Designing a minibinder against Pseudomonas acyl carrier protein

The target is an acyl carrier protein from Pseudomonas, one of a family of small proteins that carry growing acyl chains between enzymes.

Target sequence: MDIKTQIETLLSSFWDKRAQDIIDDPLSTDELGAPLDSISAVDAFVGIDKLVQRKLPVELIIRHGGYNSKVQFITEITDKVLRHLKEQPK

The binder is an 84-residue minibinder with this starting sequence: MKLKKKNKKIIKAYINYLRENIPEYGEVFENEPDKEEKMEALRSLKELLKMMRTIKEEAGDELGEEFDELFEEAEDLLEEIENQ

Computed backbone of the complex, before any changes:
Amino acid sequence: MDIKTQIETLLSSFWDKRAQDIIDDPLSTDELGAPLDSISAVDAFVGIDKLVQRKLPVELIIRHGGYNSKVQFITEITDKVLRHLKEQPK
Amino acid sequence: MKLKKKNKKIIKAYINYLRENIPEYGEVFENEPDKEEKMEALRSLKELLKMMRTIKEEAGDELGEEFDELFEEAEDLLEEIENQ
Repeated sequence: MDIKTQIETLLSSFWDKRAQDIIDDPLSTDELGAPLDSISAVDAFVGIDKLVQRKLPVELIIRHGGYNSKVQFITEITDKVLRHLKEQPK
Repeated sequence: MKLKKKNKKIIKAYINYLRENIPEYGEVFENEPDKEEKMEALRSLKELLKMMRTIKEEAGDELGEEFDELFEEAEDLLEEIENQ
């Protein structure tokens, strides 16, 4: 399994877990996407850093205003991670 | 008094992230021989401070003393780096 697919799978699992947490909490005022702002997404990068074996600059990769869809979340982060790895190979 | 216990868990995780990463930005900037890695650490620290300011404005004093200490530590670190 290539690294792109591994990143996408991890992000998909994170998004689905977050979406389920919002559905399960009837008192939540969170909207899906907003909880995936800079604070929430930090946890997703623990796994991604391990996959790519380097410390990614999370603050430069995540969208500060959150994401409007699962596809946007997965696609934008994956593309930025892969672009970062190409620009700064170790 | 609605329960946002999930937000407290997220904030705690973010504080743990800050505690681990703020000192490392300084160490990378001082010790890393690769110019690109140094500049990446500086950019990351600047963006981290922007995020912390936004969170501080939204959550205020409910973040606790540890967040405020880490915010001051990050500000001091950036000032130290920029005065070099």

The site on the target is mostly helical, with hydrophobic residues such as I39, V42 and L60 lying among charged and polar ones such as D43, K55, E59 and H64. The binder meets it mainly through its first two helices. All structures and outcomes here are predicted by computer models, and none has been checked by experiment. Each round makes substitutions in the working design, the best binder so far.

1. What follows from changing T to D at position 54, in the binder's second helix? Result: predicted affinity is higher than for the starting sequence, and D54 enters the working design. Neither the threonine nor the aspartate makes lasting contact with the target. The substitution adds a negative charge, but the contacts do not explain the gain.

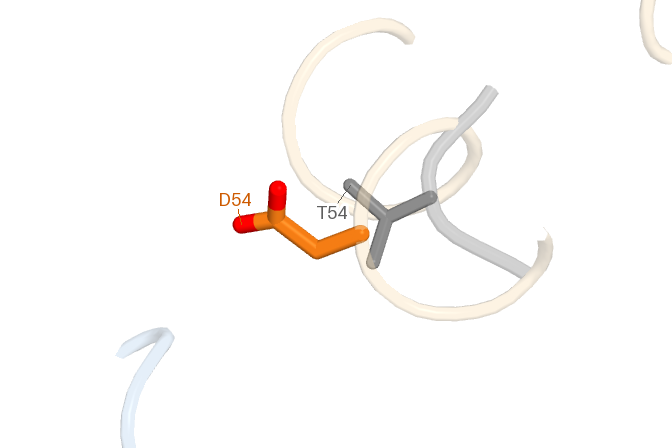
T to D at position 54, with the old side chain gray and the new one orange; target residues, blue in close-ups, are too distant to appear here. Only one of the repeated predictions is pictured each time, with dashes for its possible hydrogen bonds; some don't hold up in repeat predictions, and the text doesn't count them.

2. How does the binder fare with N to H at position 21, in the first helix, together with R to K at position 43, in the second? Result: the pair underperforms in silico and is dropped. In the working design, N21 hydrogen-bonds to target K55 and R43 rests against target L60. The variant cannot be placed reliably on the target, so its contacts are unknown, and either substitution or both could be responsible.

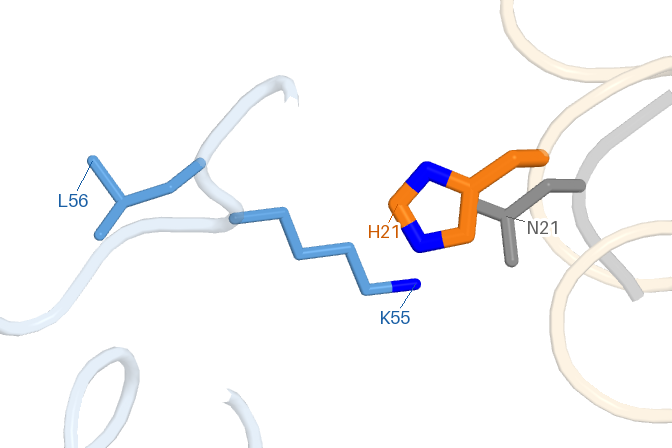
N to H at position 21, shown with target K55 and L56.

3. What happens with S to H at position 44 and I to A at position 55, both in the second helix? Result: this variant outperforms the working design in silico, and both substitutions are carried forward. The small serine only grazes target P57, E59 and L60, whereas histidine lies against P57 and L60 and hydrogen-bonds to E59. Alanine at position 55 keeps the isoleucine's contact with target I39. Elsewhere, binder Y17 gains contact with target V58, including a hydrogen bond to its backbone, and binder Y25 settles against target E59. Binder E40 lets go of target P57 and Q88, and binder M51 of target I62. A polar ring plausibly suits a patch where an acid sits between nonpolar residues, but neither substitution is tested alone, so the credit cannot be assigned.

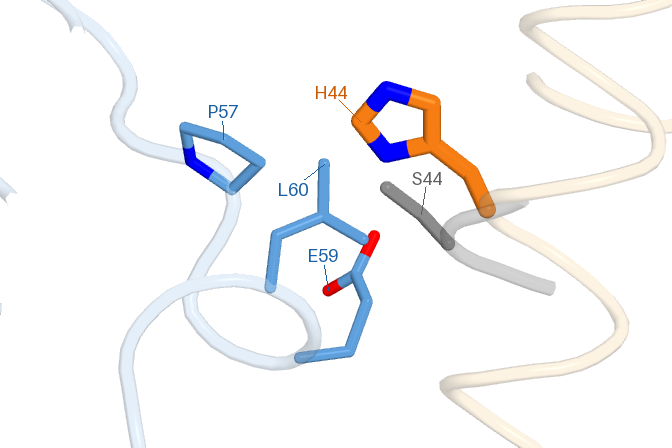
S to H at position 44, shown with target P57, E59 and L60.

4. Does K to R at position 50, in the second helix, make a difference? Result: predicted affinity is about the same, so K50 stays. Both side chains lean on target H64. Arginine adds a hydrogen bond to it, and a salt bridge appears between binder K9 and target D43, yet these additions bring no clear benefit.

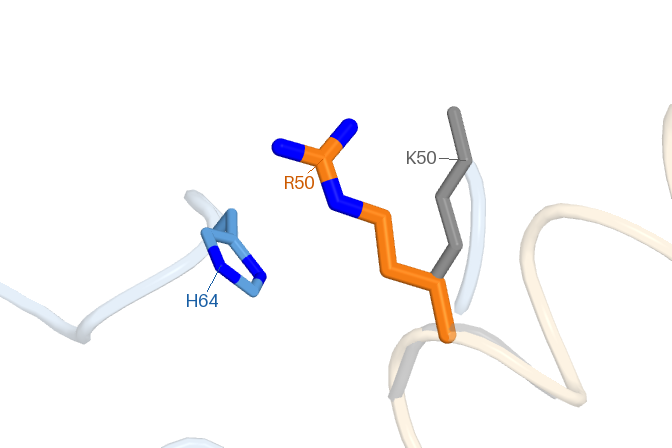
K to R at position 50, shown with target H64.

5. What is the effect of K to Y at position 6, in the loop before the first helix? Result: predicted affinity is higher, and Y6 joins the working design. The lysine forms a salt bridge with target D37 but also sits near the positive charge of target R18. Tyrosine hydrogen-bonds to D37 and lies against both D37 and I39. Nearby, the backbone of binder K5 gains a hydrogen bond to target R18, and binder K9 meets target D43 in a salt bridge. The gain may reflect a better fit of this whole stretch once lysine is replaced, more than any single bond made by tyrosine.

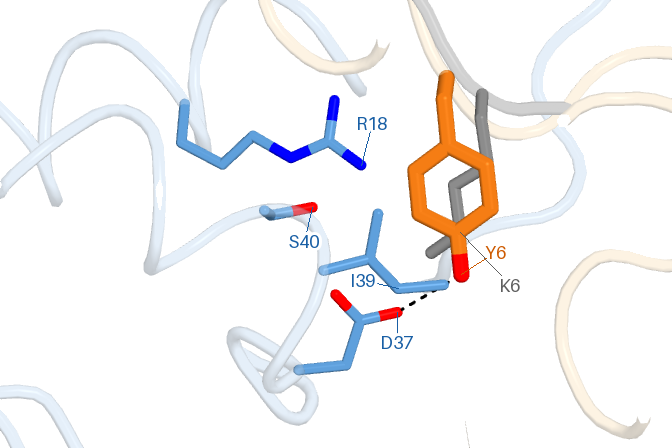
K to Y at position 6, shown with target R18, D37, I39 and S40.

6. How does I to S at position 10, in the first helix, compare? Result: it underperforms in silico, and I10 is retained. Isoleucine touches target R18, I39 and S40. Serine keeps only S40 from that set, while adding a hydrogen bond to target D43. Binder K5 and Y6 also lose their hydrogen bonds to the target, and binder K9 sits less snugly against D43. A new polar bond apparently cannot replace the hydrophobic bulk that seats this region.

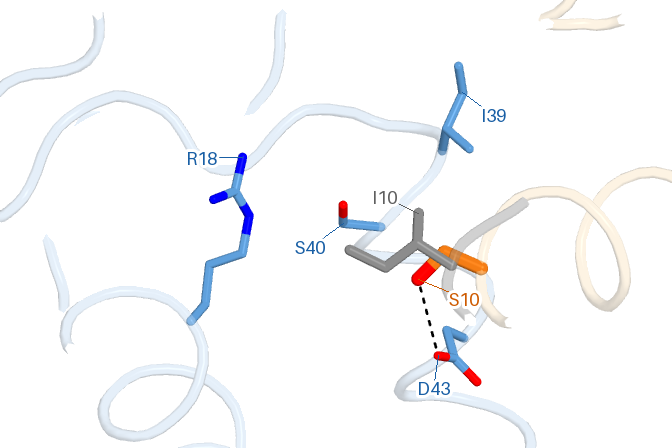
I to S at position 10, shown with target R18, I39, S40 and D43.

7. What comes of N to D at position 21, in the first helix? Result: predicted affinity is lower, so the working design keeps N21. Asparagine touches target K55 and hydrogen-bonds to it. Aspartate makes a salt bridge with K55 but brings a negative charge close to target E59. Binder Y17 trades its bond to the backbone of target V58 for contacts with F45 and D49, and binder K5 and I10 lose their hold on target R18. Repulsion and these rearrangements probably outweigh the salt bridge, a reason to check every neighbouring charge before adding one.

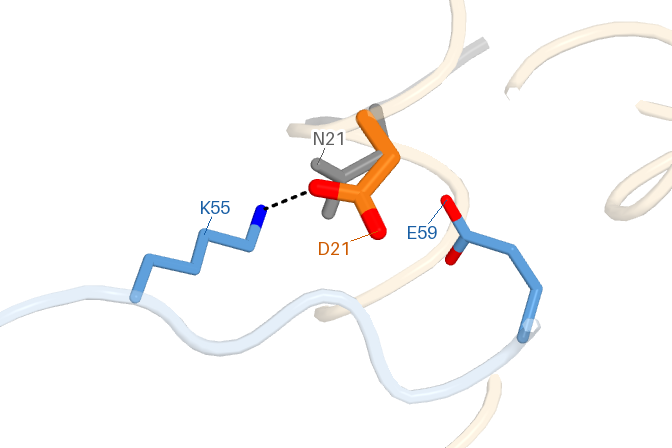
N to D at position 21, shown with target K55 and E59.

8. What if Y to I at position 6, in the opening loop, is combined with L to A at position 42, in the second helix? Result: the combination underperforms in silico and is set aside. Isoleucine keeps the tyrosine's contact with target I39 but loses those with D37. The links from binder K5 to target R18 and from binder K9 to target D43 disappear, although binder M51 now reaches target S38. Binder position 42 has no stable target contact before or after, but shrinking it could affect the binder's own fold. The cost cannot be pinned on either substitution.

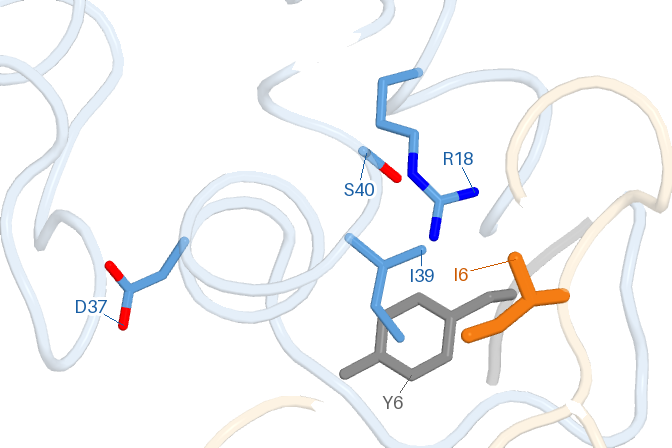
Y to I at position 6, shown with target R18, D37, I39 and S40.

9. How does the design respond to Y to F at position 14, in the first helix? Result: it performs about equally in silico, and Y14 remains. Either ring rests on target I39 and V42. Phenylalanine is tyrosine without the hydroxyl, which suggests that the ring is what matters on this hydrophobic patch.

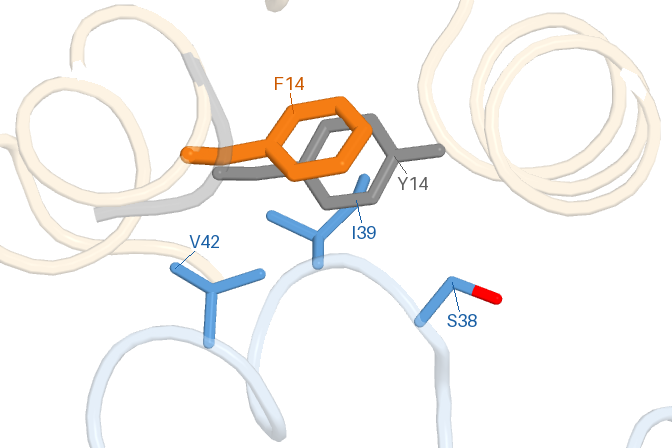
Y to F at position 14, shown with target S38, I39 and V42.

10. What does N to W at position 21, in the first helix, do? Result: predicted affinity is lower, and the substitution is discarded. Tryptophan still touches target K55 but lacks the asparagine's hydrogen bond to it, and binder R43 loses contact with target L60. Taken with the aspartate variant, this suggests that the position suits a compact, neutral hydrogen-bonding group.

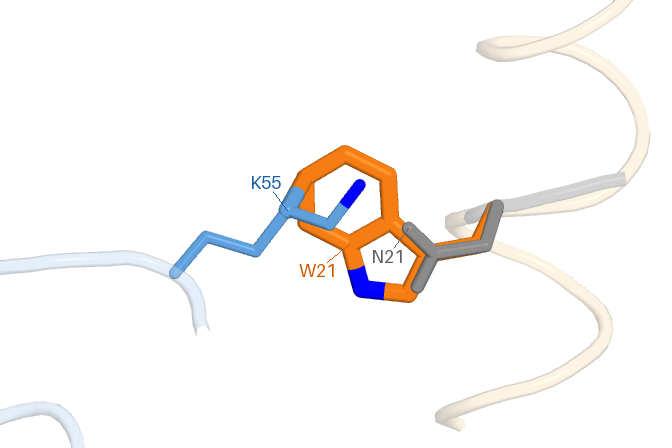
N to W at position 21, shown with target K55.

11. Where does A to V at position 13, in the first helix, leave the design? Result: predicted affinity is essentially unchanged, and A13 is kept. Alanine touches target D43, while the larger valine also reaches V42 and V46. Binder K9 meanwhile loses its close fit against target D43, so the gains and the loss may cancel.

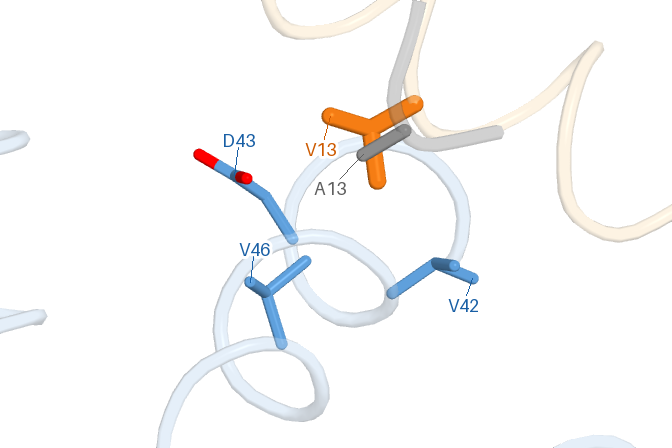
A to V at position 13, shown with target V42, D43 and V46.

12. What happens when the first helix takes both K to R at position 9 and Y to R at position 17? Result: the variant underperforms in silico, and neither substitution is adopted. R9 reproduces the lysine's contact and salt bridge with target D43. Binder Y17 lies against target V42, V58 and E59, hydrogen-bonding to E59 and the V58 backbone. R17 still touches V42 and V58 but gives up E59 and that backbone bond. It bonds instead to the backbone of target F45 and L56 and forms a salt bridge with D49. Binder E20 loses its salt bridge with target K55, and binder K5 and I10 part from target R18. The contacts make position 17 the likelier cause, though this round does not isolate it.

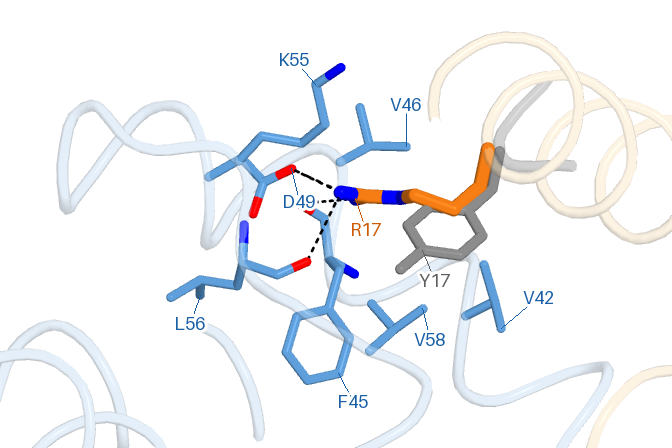
Y to R at position 17, shown with target V42, F45, V46, D49, K55, L56 and V58.

13. How does Y to R at position 6, in the opening loop, turn out? Result: the variant is roughly level with the working design in silico, so Y6 stays. Arginine gives up the tyrosine's contacts with target D37 and I39 and merely brushes target R18. The contacts do not explain the tie. Because arginine is positive like the original lysine, neither charge removal nor the D37 hydrogen bond fully accounts for round 5.

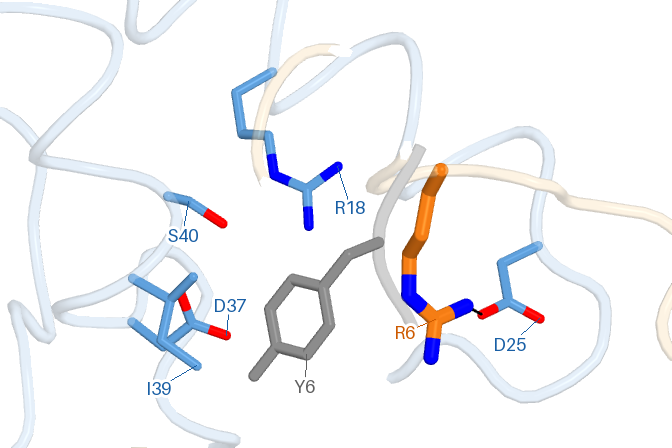
Y to R at position 6, shown with target R18, D25, D37, I39 and S40.

14. What is the outcome of N to H at position 7, in the same loop? Result: predicted affinity is lower, and N7 is retained. Asparagine makes only glancing contact with target D21, and histidine has no consistent partner. Binder K9 loses its close fit against target D43, as does binder I10 against target R18. The effect may be indirect, with the loop influencing how the start of the first helix sits.

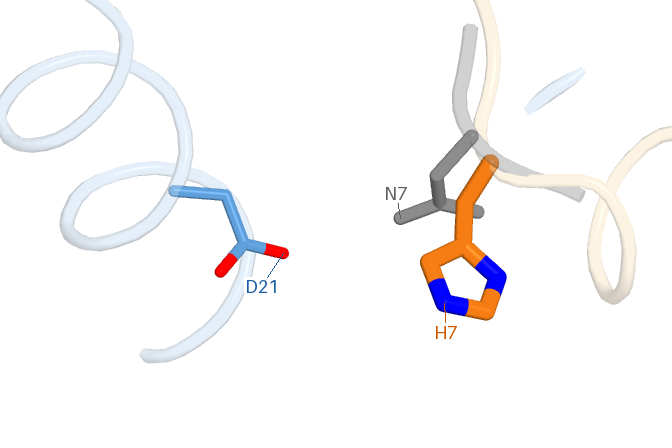
N to H at position 7, shown with target D21.

15. What does A to K at position 13, in the first helix, bring? Result: it underperforms in silico, leaving A13 in place. Where alanine simply touches target D43, lysine forms a salt bridge with it, but binder K9 loses its own bridge and contact there. The opening loop also changes partners: binder K2 meets target T29, binder K4 pairs with target D30, and binder K5 loses its backbone bond to target R18. Since valine is tolerated here, the likely problem is a long, positive side chain competing for an acid that already has a partner.

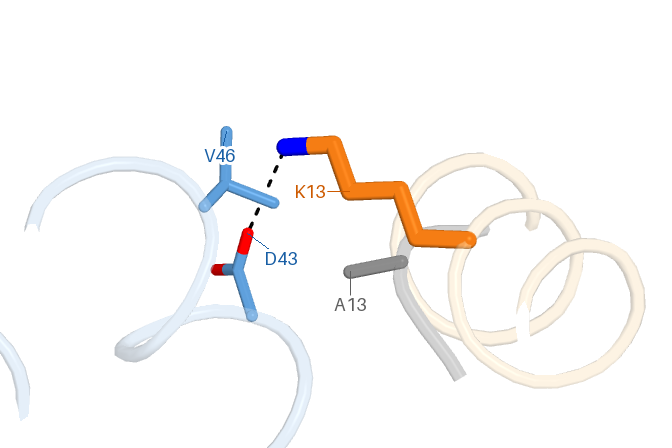
A to K at position 13, shown with target D43 and V46.

16. How does the binder fare with L to W at position 63, in the loop after the second helix? Result: predicted affinity is far lower, and L63 stays. Leucine rests against target I39, whereas the tryptophan variant yields no trustworthy bound arrangement. The large ring may crowd a spot that binder Y6, I10, Y14 and A55 also approach, but there are no new contacts to confirm this.

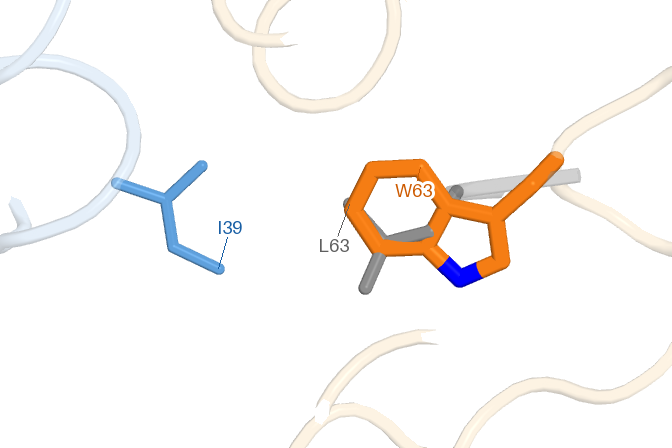
L to W at position 63, shown with target I39.

17. What follows from E to Y at position 47, in the second helix? Result: there is no clear change in predicted affinity, and E47 is kept. Both side chains lie against target E59 and L60, but tyrosine loses the glutamate's hydrogen bond to target H64. That bond may matter little, or removing a negative charge near E59 may offset its loss.

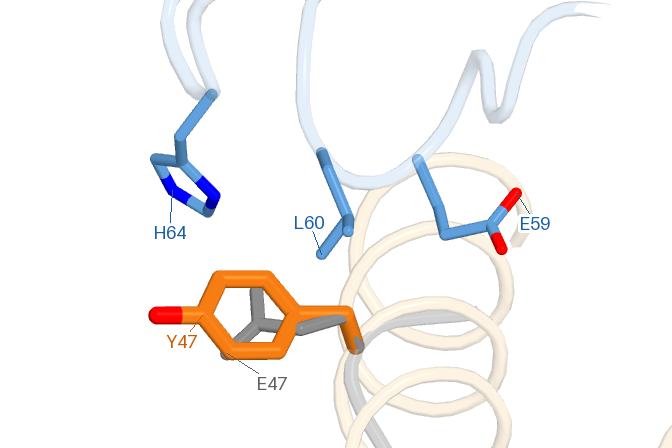
E to Y at position 47, shown with target E59, L60 and H64.

The best design overall is the working design reached in round 5. It carries K to Y at position 6, S to H at position 44, T to D at position 54 and I to A at position 55. Its predicted affinity is far higher than that of the starting design, and its interface is modelled with moderate confidence.

Final sequence: MKLKKYNKKIIKAYINYLRENIPEYGEVFENEPDKEEKMEALRHLKELLKMMRDAKEEAGDELGEEFDELFEEAEDLLEEIENQ

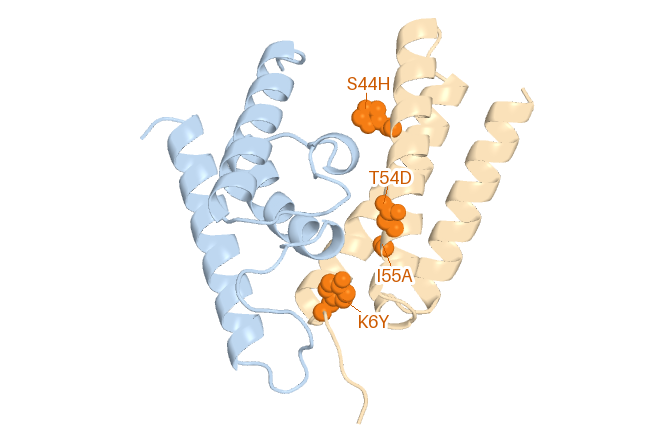
The whole final complex, with the target pale blue, the binder pale orange and the side chains that differ from the start as orange spheres.

For this target, the predictions favor a binder that covers target I39 and V42 with well-sized nonpolar groups. That means hydrophobic bulk at binder position 10, an aromatic ring at 14 and leucine at 63, with alanine sufficient at 55. Around target E59 and L60, they favor rings that can also hydrogen-bond, as binder Y17, Y25 and H44 do, although none of these is tested alone. Among the charged residues, they favor neutral asparagine at binder position 21 facing target K55, and a positive residue at 9 facing target D43, with a small nonpolar neighbour at 13. Tyrosine is preferred to lysine at position 6, with arginine doing about as well as tyrosine. Aspartate is preferred at 54 for reasons the contacts do not reveal, while 47 and 50 tolerate the alternatives tried.

The predictions argue against serine at binder position 10, lysine at 13, aspartate or tryptophan at 21, histidine at 7 and, most strongly, tryptophan at 63. They also caution against adding a salt bridge or hydrogen bond at the expense of contacts that neighbouring residues already make.